The binder covered a surface of a bacterial SnoaL-like domain-containing protein made up of a helical stretch, neighbouring strands and several loops.

Target sequence: MTIRQGLALAGAAIVAGSVWVSAQSGAAKTFTAQDFVDIQQLYAKYNWSLDSGDADAYASTFTPDGVFNNNVGRDAIVKFANTFHAGLGAHVRHWNTNLMITPTAEGAAGQVYLVLVDFANKPPTIATSASYTDELVKTPQGWRFKKRQTKGDAAPVAPPKN

Starting binder, an 85-residue minibinder: SEAARLMKQAKALYKKARKLAKKKGNKDMIDFLDQKYDAMMNGKLKDFYQDMGVGMPDAPPGEVTAEQLKVVRKQFKRNLDDLKK

Predicted starting complex, target first:
Amino acid sequence: MTIRQGLALAGAAIVAGSVWVSAQSGAAKTFTAQDFVDIQQLYAKYNWSLDSGDADAYASTFTPDGVFNNNVGRDAIVKFANTFHAGLGAHVRHWNTNLMITPTAEGAAGQVYLVLVDFANKPPTIATSASYTDELVKTPQGWRFKKRQTKGDAAPVAPPKN
Amino acid sequence: SEAARLMKQAKALYKKARKLAKKKGNKDMIDFLDQKYDAMMNGKLKDFYQDMGVGMPDAPPGEVTAEQLKVVRKQFKRNLDDLKK
Repeated sequence: MTIRQGLALAGAAIVAGSVWVSAQSGAAKTFTAQDFVDIQQLYAKYNWSLDSGDADAYASTFTPDGVFNNNVGRDAIVKFANTFHAGLGAHVRHWNTNLMITPTAEGAAGQVYLVLVDFANKPPTIATSASYTDELVKTPQGWRFKKRQTKGDAAPVAPPKN
Repeated sequence: SEAARLMKQAKALYKKARKLAKKKGNKDMIDFLDQKYDAMMNGKLKDFYQDMGVGMPDAPPGEVTAEQLKVVRKQFKRNLDDLKK
């Protein structure tokens, strides 16, 4: 292959790469800063609705076929929210920290720490800690949880050795 | 044993809370209390609390520990106290 043929192939590769990136961006929804902000609001809506006992608002943070742990679909998620609030949730707040959102082909993946704080105690106490692993999709009505799974107090990922 | 005493106390608090919840027509509290009681009796408290999105001290499969029973007893007492308000 001559230098001129090599440059032409490199030029064609650049053009093909540009088309590939443009086609991929056009076919796959580009993840934007606004998407990140809207997902943060979704996480807040989840916590506020569950803590306040608004089961319908809580279930609306999921897709209609959404899954929270072993609760599958809207009716199960509404029932979970009502029983949780009656039994545990009237005295607690869900505090999230260290949210990580990663774009995916289907929408986004989320990871977040949970600190469940019990405000019936004086001073308030940590009732539990956990993490969530989340699958998120963008619907015509906005971002929703497709799946959320609770992981109990597993050891955190070791910090980078650096 | 400590676990046997805690179990007896937790059962007593469950029964009191359930009776009051039934008197008040609080179906969601009845459902919660019954699910937690069943989990306690079958050694499934870790699974129950994880499904509720909260943590629970570990136990060998099918067992309930004194540490778990301390948590459950305290929560049954709080359920009863909330129902009295």

All structures and binding outcomes here were computed, not measured. Substitutions were made in the binder, and each variant was built from and compared with the running best.

## Variant 1: Q50R/M56L

Binder Q50, in helix 3, hydrogen-bonded to target N69 and T150, while loop residue M56 had no steady contact. Predicted affinity improved, making this variant the running best.

R50 kept the backbone bond to N69 and packed against T150, and L56 grazed target T128 and D153. Binder G53 and G55 gained backbone bonds to target Y132 and S129, suggesting a better-seated loop.

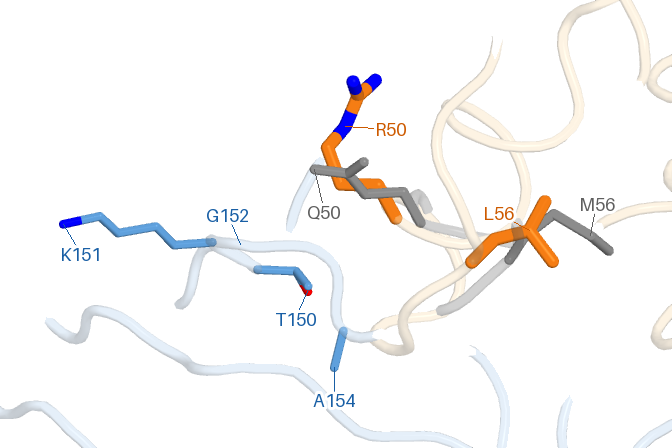
Q50R/M56L near target T150, K151, G152 and A154, with old side chains gray, new ones orange and target residues blue. In every panel, a dashed line is a polar contact in that particular model; a bond that most other predictions lack is treated as absent in the text.

## Variant 2: I30V/Y49R/G55P

Binder I30 and Y49 had no steady contacts, whereas the G55 backbone bonded to target T128 and S129. The substitutions left a weaker predicted binder.

The pose shifted, and P55 lay against target A127 without either bond. Proline lacks a backbone NH, which may have mattered in this setting, but its effect was not isolated.

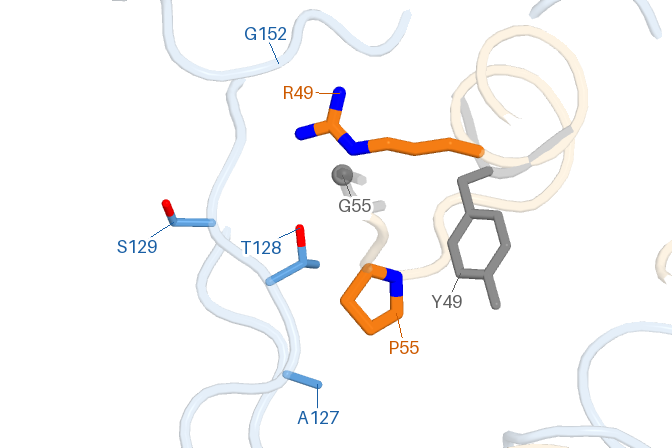
G55P and Y49R near target A127, T128, S129 and G152.

## Variant 3: F32Q/D51L/V71Y

Binder F32 rested on target T83, G87 and L88, D51 hydrogen-bonded to target N69 and N70, and V71 had no regular partner. The result was much weaker predicted binding.

The binder could not be placed reliably. Making a hydrophobic contact polar and a polar contact hydrophobic may both have hurt.

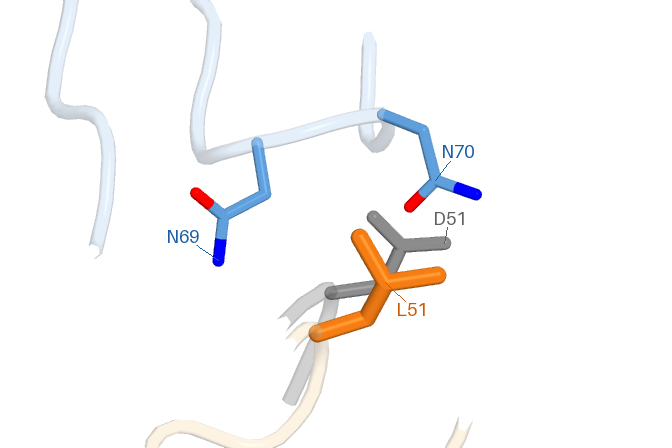
D51L beside target N69 and N70.

## Variant 4: K36R/K74F/D82Y

Binder K36 brushed target L88, K74 had no steady contact, and D82 in helix 4 hydrogen-bonded to target H91. The prediction showed a steep decline from the running best.

Y82 packed against H91 without the bond, R36 still brushed L88, and F74 grazed target V157. The pose moved, rearranging the hydrogen bonds of binder D51.

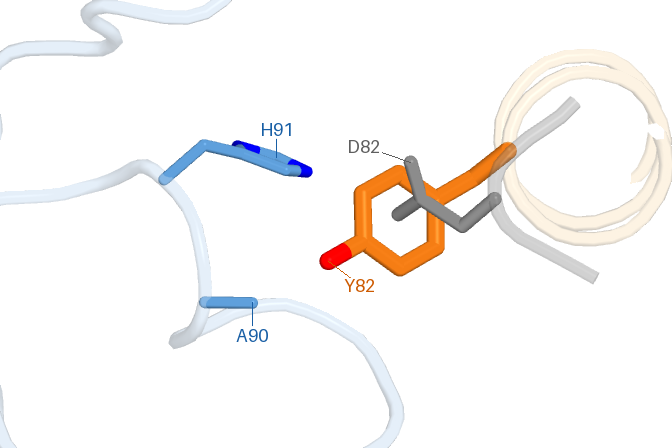
D82Y beside target A90 and H91.

## Variant 5: V71N/D82Y

Binder V71 lay clear of the target, and D82 bonded to target H91. Following these substitutions, the modelled complex showed impaired binding.

N71 also lay clear, while Y82 only skimmed H91. A bulky ring was probably a poor replacement for the short carboxylate.

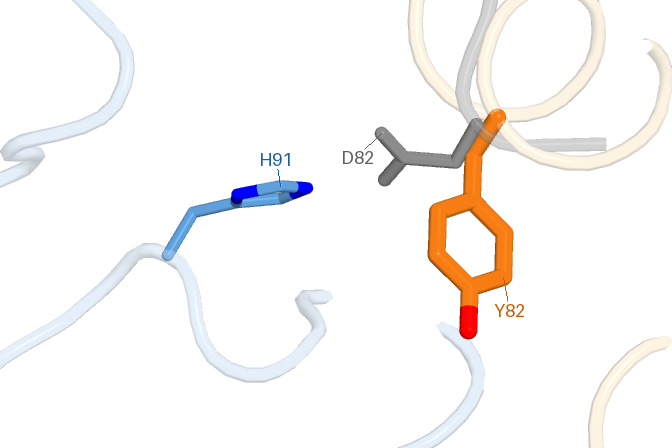
D82Y beside target H91.

## Variant 6: D28E/D31H/K46L/G55S

Binder D28 packed against target N82, D31 formed a salt bridge with target K79, K46 grazed target D153, and G55 bonded to target T128 and S129. The complex was predicted to weaken.

E28 kept its packing and S55 bonded to both strand residues, but L46 lost contact. H31 touched target K79 and T83 without the salt bridge, one possible cost.

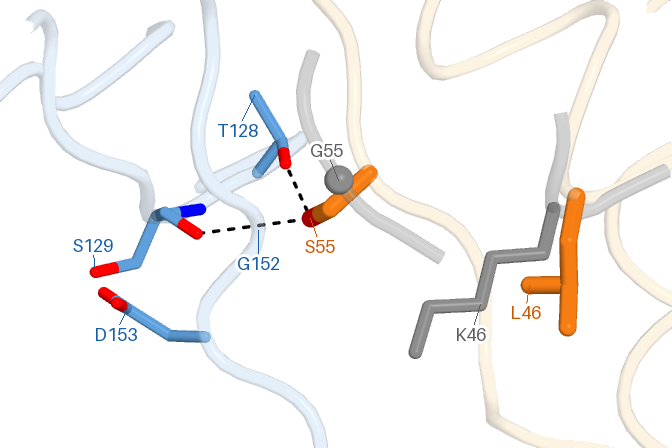
G55S and K46L near target T128, S129, G152 and D153.

## Variant 7: G53L/D82R

The backbone of binder G53 bonded to target Y132, and D82 bonded to target H91. Predicted affinity was greatly reduced.

L53 reached target H94, L114 and T150, but the pose shifted and binder D51 lost its bonds to target N69 and N70. R82 only brushed target L88 and H91. The leucine may have crowded a space suited to glycine.

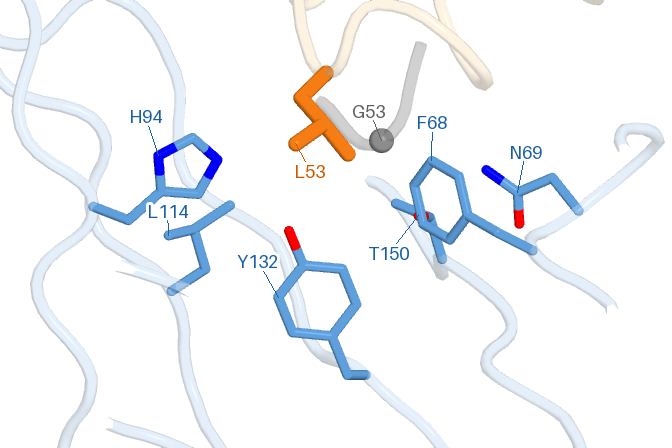
G53L among target F68, N69, H94, L114, Y132 and T150.

## Variant 8: K36L/D38N/P57T

Binder K36 lightly touched target L88, while D38 and P57 had no steady contacts. These substitutions gave a stronger predicted binder and the new running best.

None of the new residues held a target contact. Elsewhere, binder V54 packed against target L116 and Q75 bonded to the backbone of target G87, so the benefit was presumably indirect.

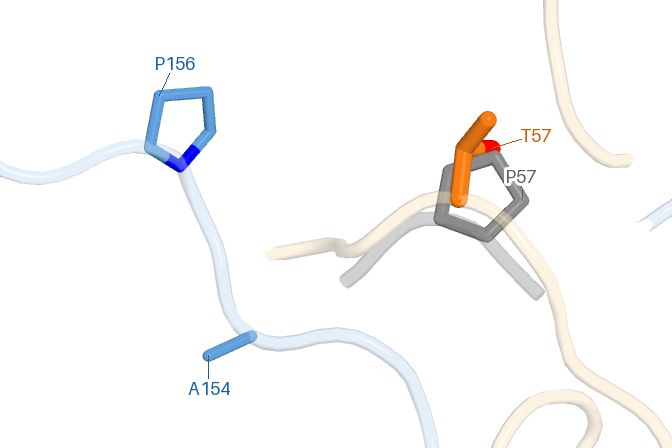
P57T near target A154 and P156.

## Variant 9: D28I/D51S/K74I

Binder D28 paired with target K79 and touched N82, D51 engaged target N69 and N70, and K74 grazed target N121. What emerged was far weaker predicted binding.

I28 packed against target N82 and A86 without a salt bridge, and I74 lost contact. S51 only skimmed the target's N69 loop, perhaps being too short to hold it.

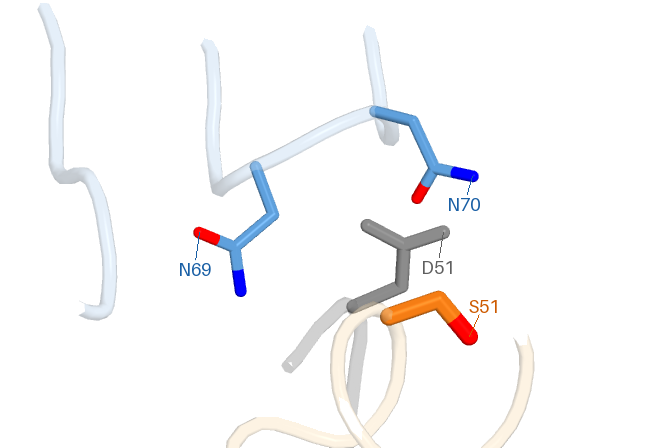
D51S beside target N69 and N70.

## Variant 10: D28N/Y49R

Binder D28 formed a salt bridge with target K79, and Y49 had no regular partner. The prediction showed little departure from the running best, which was retained.

In a shifted pose, N28 kept only its packing against target N82, and R49 hydrogen-bonded to target T128. The salt bridge seemed dispensable, unless new contacts offset its loss.

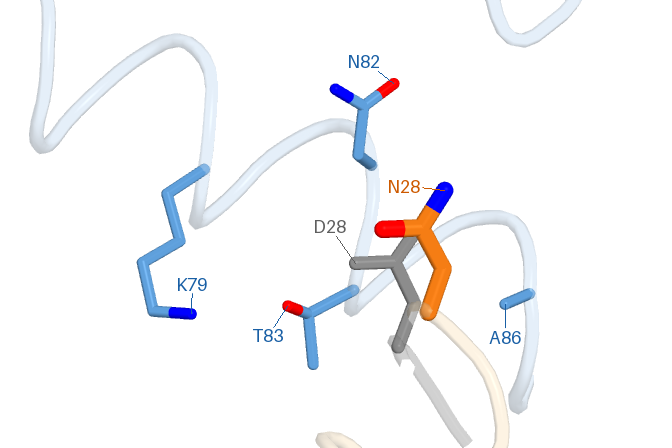
D28N near target K79, N82, T83 and A86.

## Variant 11: V54A/K74A/Q75K/R78K

Binder V54 packed against target L116 and T128, K74 grazed target N121, and Q75 contacted target G87 and L88. R78 lay against target H91 and formed a salt bridge with D118. After substitution, modelled binding was impaired.

K75 preserved its contacts, but A74 had none, A54 lost L116 and K78 lost D118. Shorter side chains at 54 and 78 plausibly cost both hydrophobic burial and charge pairing.

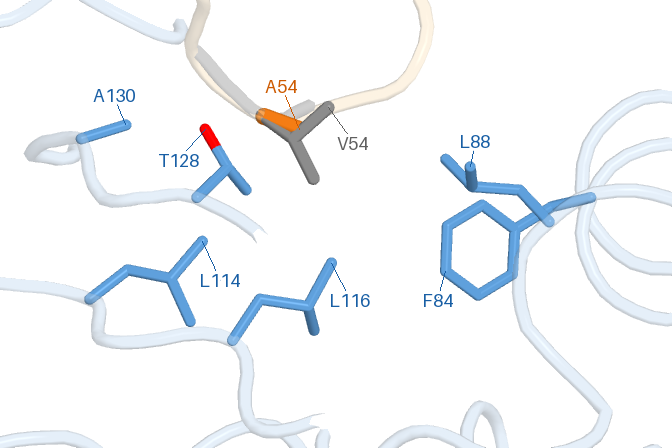
V54A near target F84, L88, L114, L116, T128 and A130.

## Variant 12: D28N/M52F

Binder D28 contacted target K79 and N82, and M52 nestled against target F80, F84 and L88. The complex was predicted to hold about as well as before, and the running best stood.

N28 again lost the salt bridge. F52 kept methionine's partners and added target T83 as the pose shifted, suggesting that this hydrophobic patch could accommodate a ring.

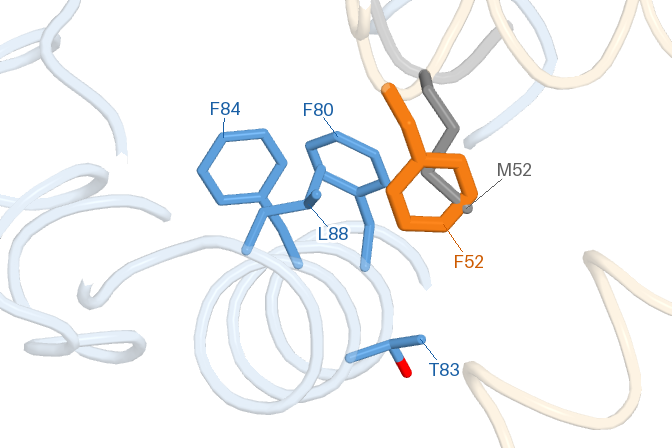
M52F among target F80, T83, F84 and L88.

## Variant 13: M29F/M52D/D58K

Binder M29 touched target A86, M52 occupied the target's F80, F84 and L88 patch, and D58 grazed target A155. Predicted affinity fell sharply.

The pose changed, and although F29 kept A86, D52 and K58 had no steady contacts. Burying a carboxylate among hydrophobic residues is costly, making M52D the likeliest cause.

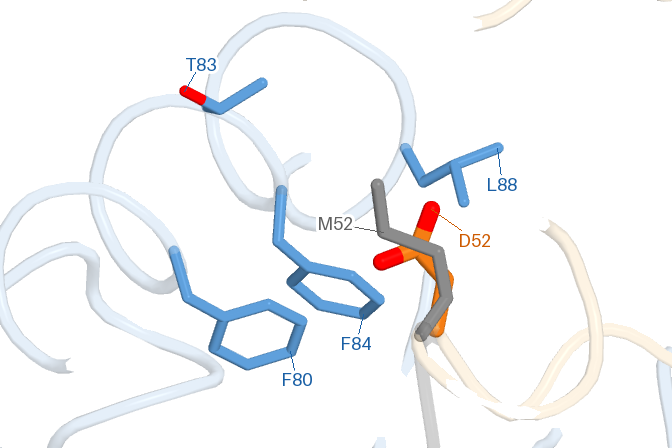
M52D near target F80, T83, F84 and L88.

## Variant 14: M41E/K44N/G55P/Q75H

Binder M41 and K44 lay off the interface, G55 bonded to target T128 and S129, and Q75 contacted target G87 and L88. The variant was a stronger predicted binder and became the running best.

E41 and N44 stayed clear, and H75 kept only L88. P55 retained the T128 backbone bond and packed against target A130, T150 and G152, while binder V54 gained target F84. This packing may have outweighed the lost hydrogen bonds, including that between binder G53 and target Y132. Proline sat differently in variant 2, so its value apparently depended on context.

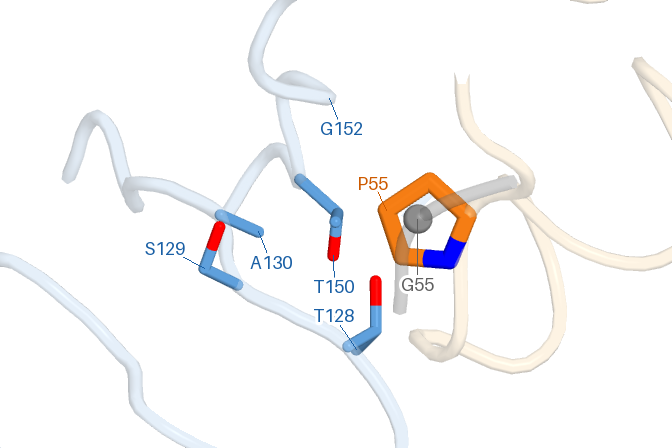
G55P near target T128, S129, A130, T150 and G152.

## Variant 15: D31P/F32Y/M52F/P55Y

Binder D31 grazed target K79 and T83, F32 and M52 packed against the target helix around T83 and L88, and P55 lay on the target's strands. Together, the substitutions produced much weaker predicted binding.

No reliable placement emerged. M52F had been tolerated earlier, so likelier causes were proline disrupting helix 2 or the tyrosines fitting poorly.

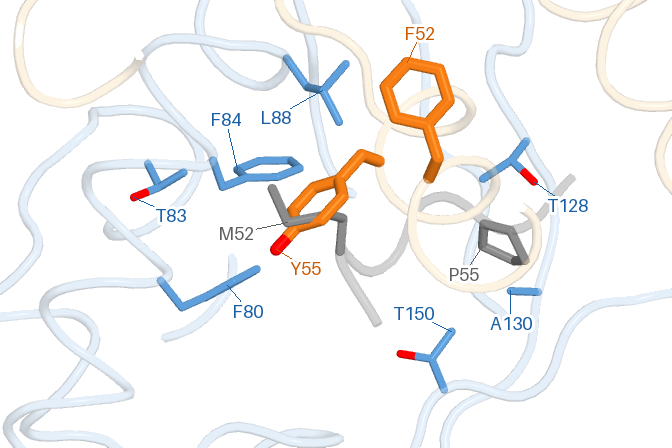
P55Y and M52F laid onto the earlier pose, near target F80, F84, L88, T128, A130 and T150.

## Variant 16: D31H/D51E

Binder D31 lightly touched target K79 and T83, and D51 hydrogen-bonded to target N69 and N70. Predicted binding fell well below the running best.

The binder moved, neither new residue held a contact, and helix 4 lost bonds to target G87 and N121. Glutamate preserves charge, so its extra length may have been the problem, though D31H could have contributed.

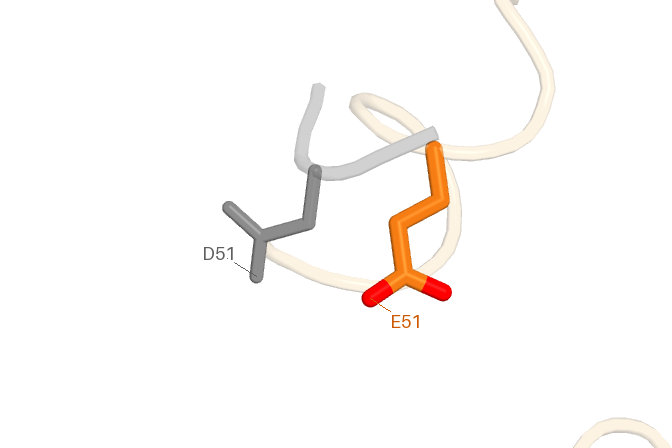
D51E, with the earlier binder superimposed on the new pose.

## Variant 17: D51Q/T57H/D58L/N79H

Binder D51 bonded to target N69 and N70, T57 had no steady contact, D58 grazed target A155, and N79 bonded to the backbone of target G87. The modelled complex showed severely impaired binding.

Q51 still bonded to N69 and N70, H79 kept G87, H57 gained bonds to target T128 and S129, and L58 lay clear. However, binder R78 and D82 lost hydrogen bonds to target N121 and H91, respectively. These contacts only partly explained so large a drop.

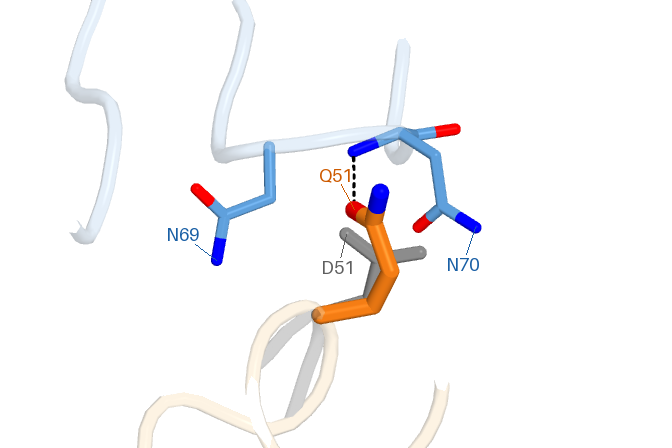
D51Q beside target N69 and N70.

## What the target wants

The best design was variant 14, combining Q50R/M56L, K36L/D38N/P57T and M41E/K44N/G55P/Q75H. It was predicted to bind far better than the start, with a confidently modelled interface.

Final sequence: SEAARLMKQAKALYKKARKLAKKKGNKDMIDFLDQLYNAMENGNLKDFYRDMGVPLTDAPPGEVTAEQLKVVRKHFKRNLDDLKK

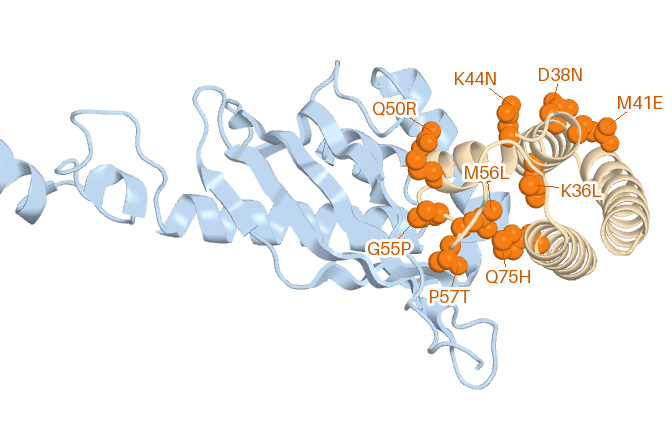
The final complex, with the target pale blue, the binder pale orange and side chains differing from the start as orange spheres.

The predictions favored hydrophobic side chains over the target's helix and adjoining strands: binder F32 against target T83, G87 and L88, methionine or phenylalanine at 52 against target F80 and F84, and V54 against target L116. In the binder loop they favored glycine at 53 and, in the right context, proline at 55 against target A130, T150 and G152.

Around that core, they favored polar partners: binder R50 and D51 at the target's N69 loop, R78 at target D118 and N121, N79 at target G87, and D82 at target H91. Every variant replacing D51 or D82 had weaker predicted binding, although all carried other substitutions. The predictions also argued against a charge at 52, bulk at 53, shortening 54 and 78 together, and proline within helix 2.